The target is a thermonuclease family protein from Cyanophyceae.

Target sequence: MPAGDEPMTDLSKCVFGKVTKIFDGDTFSFEVLRQGENLDFPGIEGLIRIRIACIDTPETKQGAIAHQAKNMLTRLVSDHNNHLWIEPSGKSHDRIVAWVFGKNPHEEHITDLGKVLVLTGQAKVLYNHLNDYPNKWESYIKAQAEAQLKRRGIWSKDCIEPDTFKILQRLWRCEDLLKEHRIEF

Starting minibinder sequence: MSAHEMLVKHFEIVSQLMEGEPPEEESEDEGEKPVAAGVTLSELKKLLEETRKQLKKEAEETGNEEFMKEVLSEYDLFAKDLIEYAKRR

All structures and effects on binding described here are computed predictions, with no experimental measurements behind them.

Q: In the starting binder, Phe11 on helix 1 rests against target Ala145, Gln148, Leu149, Leu168, Leu171 and Trp172, while Arg88 on helix 3 forms a salt bridge with target Asp163. What does Phe11Arg/Arg88Lys do?

A: It is predicted to impair binding, so the starting design is kept. The variant cannot be placed reliably on the target, leaving its contacts unknown. Arg88Lys preserves a positive charge, whereas Phe11Arg brings one into a largely hydrophobic patch and is the likelier cause.

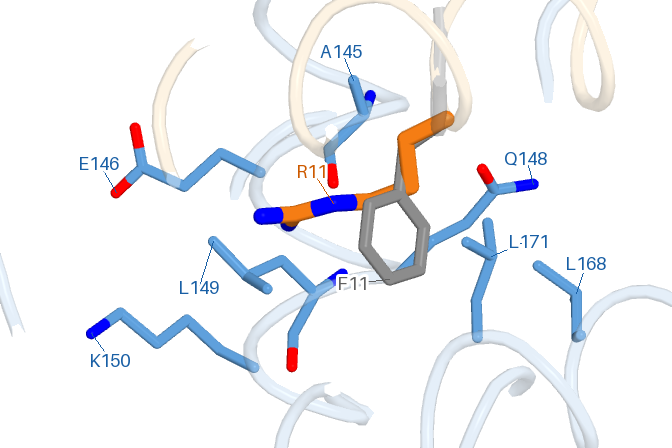
Phe11Arg is overlaid on the earlier pose near target Ala145, Leu168 and Leu171, with the old side chain gray, the new one orange and target residues blue. Here and below, any dashes link polar atoms that lie close in one sampled model; the text goes by what most predictions agree on, which may be fewer bonds.

Q: Binder Glu12 touches target Ile141, and Met18, also on helix 1, lies against target Asp163, Thr164 and Ile167. On helix 3, binder Leu77 meets target Arg170. How does Glu12Tyr/Met18Thr/Leu77Arg fare?

A: Binding is predicted to improve, and all three substitutions are carried forward. Tyr12 spreads across target Tyr127, Trp137 and Ile141, while Thr18 sits against target Gln148 and Ile160. Binder His4 and Val8 also reach target Glu138. Arg77 stays against target Arg170 despite their like charges. The tyrosine's fit to an aromatic, hydrophobic surface plausibly helps, though its contribution is not isolated.

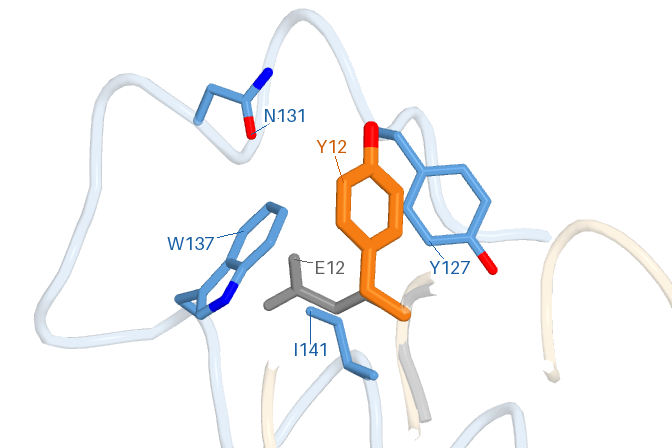
Glu12Tyr is shown beside target Tyr127, Asn131, Trp137 and Ile141, with the old binder overlaid on the new pose.

Q: Binder Arg77 now lies against target Arg170, and its neighbor Phe78 covers target Ile167, Arg170 and Leu171. What follows from Arg77Phe/Phe78Tyr?

A: Predicted binding is essentially unchanged, and the pair is not adopted. Phe77 still touches target Arg170, and Tyr78 keeps the same partners as the old ring. This suggests that position 78 accepts either aromatic residue and that the like charges cost little, although opposing effects could cancel.

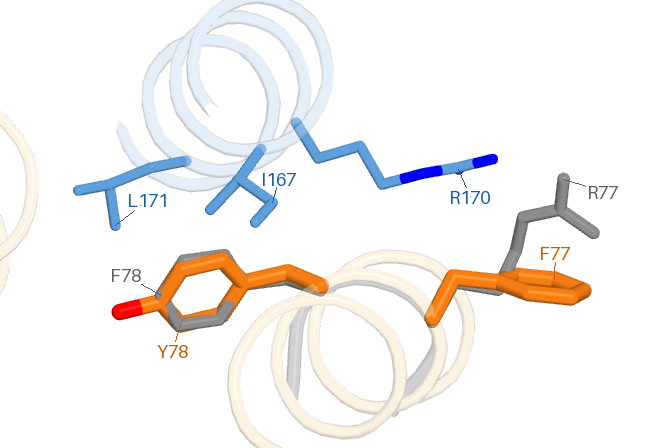
Arg77Phe/Phe78Tyr is shown with target Ile167, Arg170 and Leu171.

Q: On helix 1, binder Leu7 contacts target Leu178, while binder Glu19 hydrogen-bonds to target Tyr127 and Gln144 and leans on Trp155. Binder Leu82, on helix 3, touches target Ile167. What is the effect of Leu7Glu/Glu19Lys/Leu82Glu?

A: The combination is predicted to impair binding severely and is dropped. No dependable bound arrangement emerges. Carboxylates probably suit the leucines' hydrophobic partners poorly, and reversing the charge at position 19 may disrupt its hydrogen bonds.

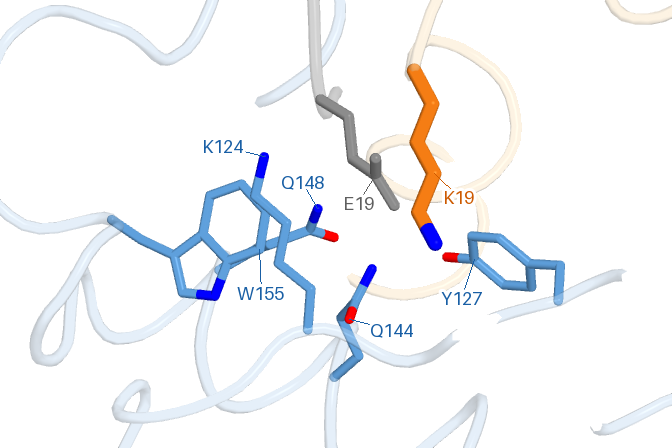
Glu19Lys is overlaid on the earlier pose among target Lys124, Tyr127, Gln144 and Trp155.

Q: Binder Leu17 on helix 1 only grazes target Thr164. On helix 2, binder Leu55 rests on target Leu178, and binder Glu58 has no consistent partner. What happens with Leu17Ser/Leu55Phe/Glu58Ala?

A: A large impairment of binding is predicted, so the best design so far stands. The variant's position on the target is uncertain, and contacts cannot identify a cause. A bulky Phe55 might crowd its surroundings, or Ser17 might weaken its helix.

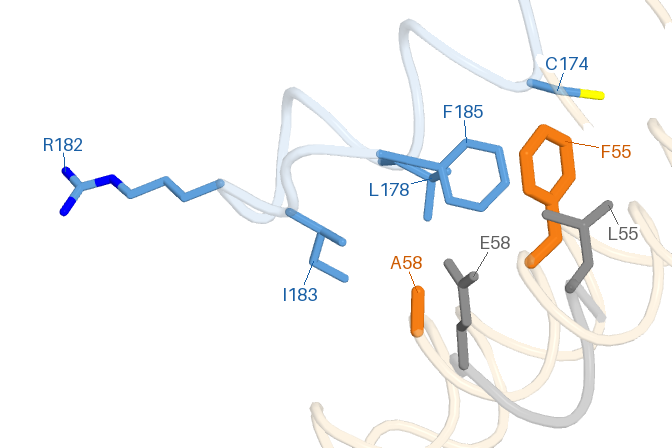
Leu55Phe/Glu58Ala is shown near target Cys174, Leu178, Arg182 and Ile183.

Q: Binder Glu19 hydrogen-bonds to target Tyr127 and Gln144 and touches Trp155. What does Glu19Arg do on its own?

A: It is predicted to impair binding, and glutamate stays. Arg19 bonds to the backbone of target Val125 and lies against Tyr127 and Trp155, but the original hydrogen bonds disappear, as does that between binder His4 and target Glu175. An acceptor seems to suit this site better than a donor, and nearby target Lys124 may disfavor a positive charge.

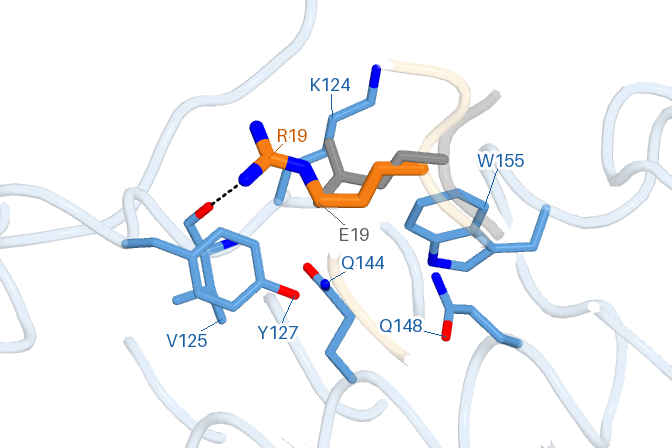
Glu19Arg is shown with target Lys124, Val125, Tyr127, Gln144 and Trp155.

Q: Binder Leu17 is at the edge of contact with target Thr164, while binder Phe78 spans target Ile167, Arg170 and Leu171. How does Leu17Tyr/Phe78Val compare?

A: This design is predicted to impair binding and is set aside. Tyr17 settles against target Thr164, but Val78 no longer reaches target Ile167. Hydrogen bonds from binder Ser15 to target Gln148 and from binder Glu19 to target Gln144 also vanish. Since tyrosine appears tolerated at position 78, valine may simply be too small, though Tyr17 could also be displacing helix 1.

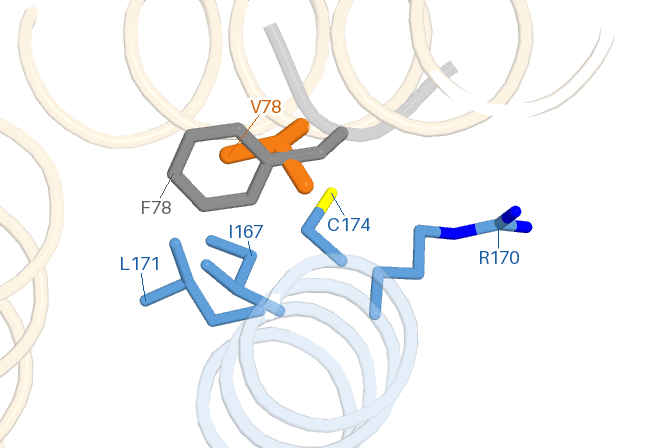
Phe78Val is shown beside target Ile167, Arg170, Leu171 and Cys174.

Q: In the best design so far, Phe11 nestles among target Lys142, Ala145, Leu171, Trp172 and Glu175. Binder Ser15 hydrogen-bonds to target Tyr127 and Gln148, and binder Tyr85 on helix 3 covers target Asp163, Thr164 and Ile167. What comes of Phe11Lys/Ser15Ala/Tyr85Phe?

A: Predicted binding is greatly impaired, and nothing is carried forward. The complex is too uncertain to assign contacts. As with arginine, a charged residue at position 11 probably replaces the ring poorly, and Ala15 lacks a hydrogen-bonding hydroxyl. The separate costs remain unknown.

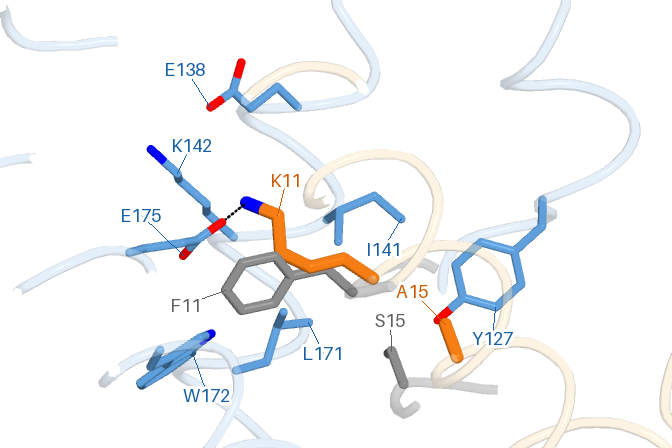
Phe11Lys/Ser15Ala is shown with target Tyr127, Lys142, Leu171, Trp172 and Glu175.

Q: Binder Glu25 and Ser27 sit in the loop after helix 1, and neither keeps contact with the target. What does Glu25Phe/Ser27Pro do?

A: The pair is predicted to improve binding and joins the best design so far. Neither new residue engages the target steadily. Elsewhere, binder Val8 reaches target Trp137, binder Tyr12 hydrogen-bonds to target Asn131, and binder Glu19 forms a salt bridge with target Lys124. Proline may restrict the loop and help position helix 1, but no direct contact explains the gain.

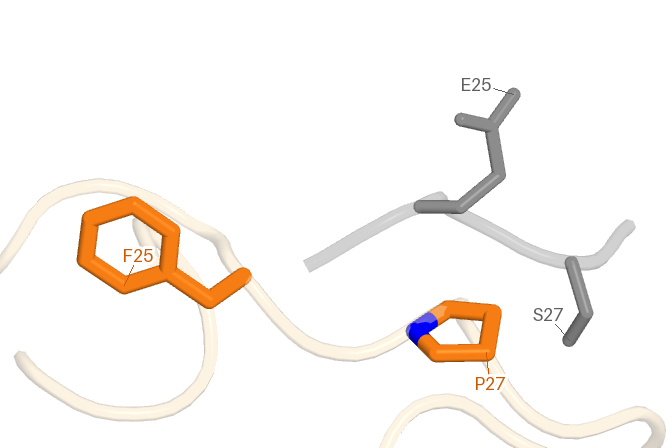
Glu25Phe/Ser27Pro is shown with the old binder overlaid on the new pose and no target residue close enough to draw.

Q: Binder Lys53 on helix 2 has no lasting contact with the target. What is the effect of Lys53Glu?

A: It is predicted to impair binding sharply, so lysine is retained. Glu53 likewise has no steady partner, and the hydrogen bond between binder Tyr12 and target Asn131 is lost. That hardly explains so large an effect. Reversing the charge might disturb the binder's own fold or its overall electrostatics.

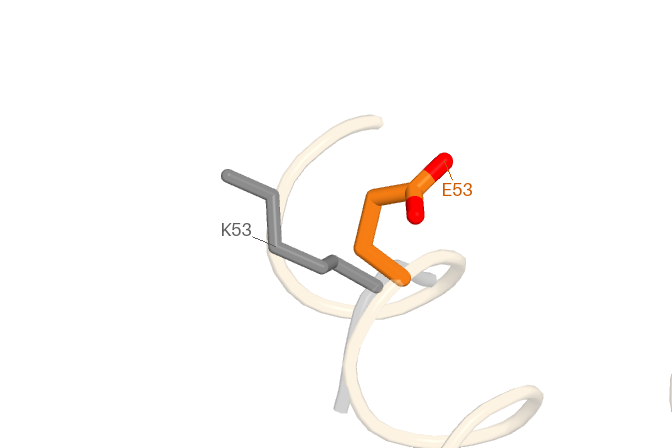
Lys53Glu is shown with no target residue near enough to draw.

Q: On helix 1, binder Val14 touches target Ile167, Leu168 and Leu171, and binder Thr18 meets target Gln148 and Ile160. Binder Lys87 on helix 3 has no regular partner. How does Val14Ile/Thr18Ser/Lys87Glu fare?

A: These substitutions are predicted to impair binding strongly and are discarded. Ile14 keeps valine's partners, while Ser18 hydrogen-bonds to target Gln148 but leaves Ile160. Binder Tyr12 and Glu19 lose their respective links to target Asn131 and Lys124. Added bulk at position 14 or the missing methyl at 18 may alter how the helix sits, and the charge reversal could also contribute.

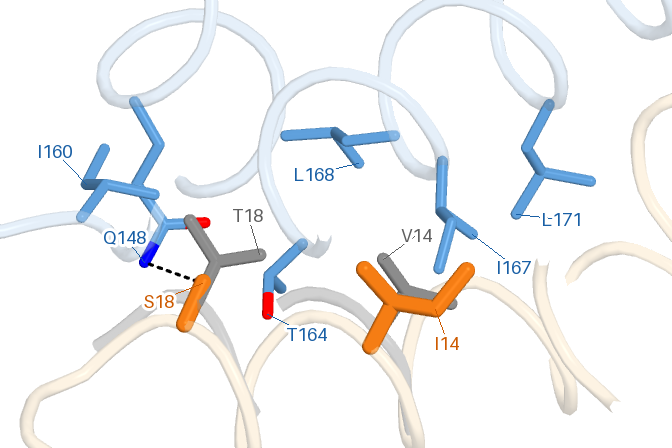
Val14Ile/Thr18Ser is shown with target Gln148, Ile160, Ile167, Leu168 and Leu171.

Q: Binder Tyr12 lies across target Tyr127, Trp137 and Ile141 and hydrogen-bonds to Asn131. On helix 3, binder Phe67 contacts target Leu177, Leu178, His181 and Ile183, while binder Glu74 forms a salt bridge with target Arg170 and touches Arg173 and Leu177. What follows from Tyr12Gln/Phe67Tyr/Glu74Trp?

A: Binding is predicted to be heavily impaired, and the design is not kept. Gln12 loses target Asn131, Tyr67 loses target Ile183, and Trp74 touches target Arg170 without a salt bridge. Likely costs include giving up the ring at position 12 and removing a negative charge beside the target's arginines.

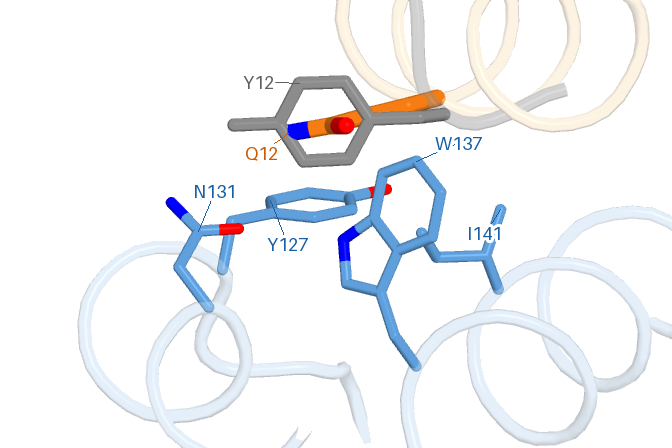
Tyr12Gln is shown beside target Tyr127, Asn131, Trp137 and Ile141.

Q: Binder Gly31 lies in the loop between helices 1 and 2, without a stable target contact. What happens with Gly31Asp?

A: Predicted binding improves, and Asp31 is carried forward. It finds no steady partner, and the salt bridge between binder Glu19 and target Lys124 disappears, so the contacts do not explain the result. Replacing glycine may reduce the loop's flexibility.

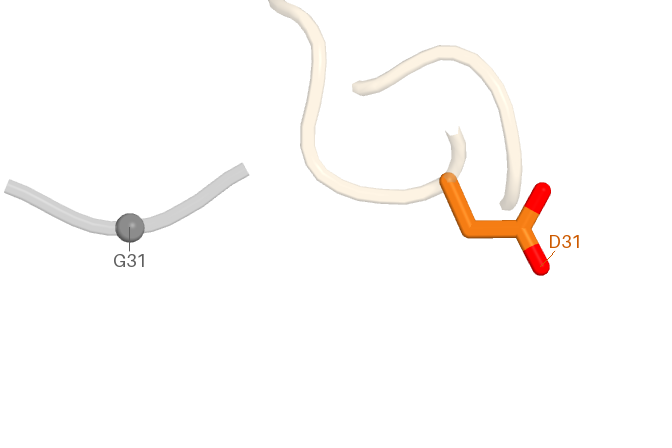
Gly31Asp is shown with the old binder overlaid on the new pose and no target residue within drawing range.

Q: Binder Phe11 is surrounded by target Lys142, Ala145, Leu168, Leu171, Trp172 and Glu175. A helical turn away, binder Ser15 hydrogen-bonds to target Tyr127, Gln144 and Gln148. What does Phe11Leu/Ser15Ala do?

A: It is predicted to impair binding greatly, so both old residues stay. Leu11 touches target Ile141, Lys142, Ala145 and Leu171 but misses Leu168, Trp172 and Glu175. Ala15 rests on target Tyr127 without serine's hydrogen bonds, and binder Thr18 leaves target Gln148 and Ile160. Hydrophobicity alone appears insufficient here, although the loss cannot be divided between ring and hydroxyl.

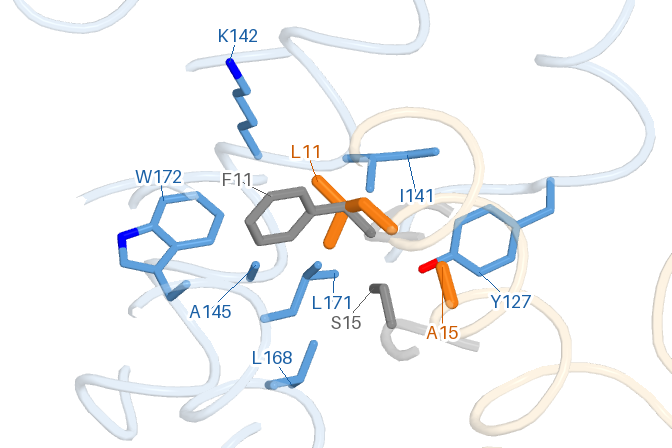
Phe11Leu/Ser15Ala is shown with target Tyr127, Ile141, Ala145, Leu168, Leu171 and Trp172.

Q: Binder Tyr12 engages target Tyr127, Asn131, Trp137 and Ile141, and binder Thr18 touches target Gln148 and Ile160. What is the effect of Tyr12Glu/Thr18Met, which restores their starting residues?

A: A large impairment of binding is predicted, and the reversal is rejected. Glu12 retains only target Ile141, while Met18 moves to target Trp155 and Thr164. Binder Val8 and Lys9 also lose target Trp137. Because binder Arg77 is unchanged, this supports the value of Tyr12 and Thr18 as a pair, probably in seating helix 1.

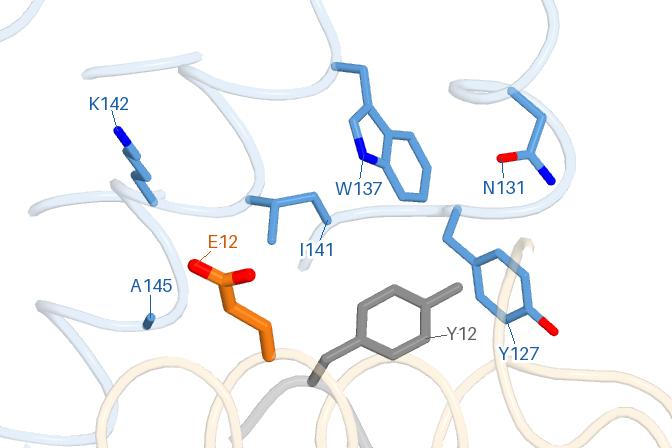
Tyr12Glu is shown near target Tyr127, Asn131, Trp137 and Ile141.

The best design overall carries Glu12Tyr/Met18Thr/Glu25Phe/Ser27Pro/Gly31Asp/Leu77Arg. Together these are predicted to improve binding greatly over the start, with a confidently modelled interface.

Final sequence: MSAHEMLVKHFYIVSQLTEGEPPEFEPEDEDEKPVAAGVTLSELKKLLEETRKQLKKEAEETGNEEFMKEVLSEYDRFAKDLIEYAKRR

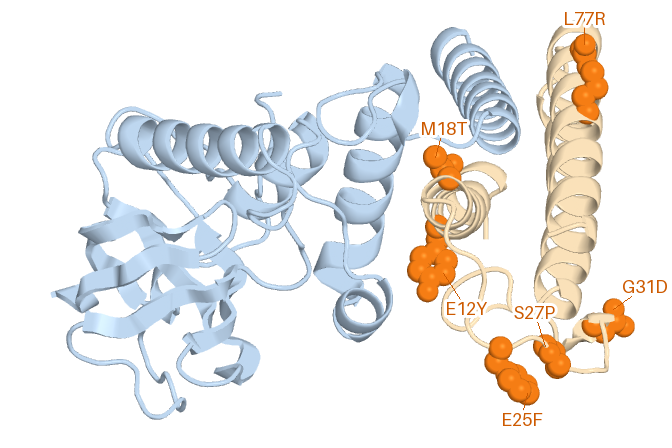
The whole final complex is shown with the target pale blue, the binder pale orange and side chains that differ from the start as orange spheres.

Against this target, the predictions favor an interface carried by binder helices 1 and 3. On helix 1, they favor phenylalanine at 11 against target Leu168, Leu171 and Trp172, flanked by hydrophobic binder Leu7 and Val14. They also favor tyrosine at 12 against target Tyr127 and Trp137, together with a compact threonine at 18. Binder Ser15 and Glu19 supply hydrogen bonds to the polar region around target Gln144 and Gln148.

On helix 3, the favored design has an aromatic residue at 78 and leucine at 82 against target Ile167, with binder Phe67 against target Leu177. Acidic binder residues 74 and 81 pair with target Arg170, and binder Arg88 pairs with target Asp163. Away from the interface, the predictions prefer binder Phe25 with Pro27, Asp31 and a retained Lys53, for reasons the contacts leave open.

The predictions disfavor a positive charge at binder position 19 and glutamate at 53. They also argue against charges at 7, 11 or 82, smaller replacements for the rings at 11, 12 and 78, and removal of the hydroxyl at 15, although these lessons come from combined substitutions and are less certain for any single position.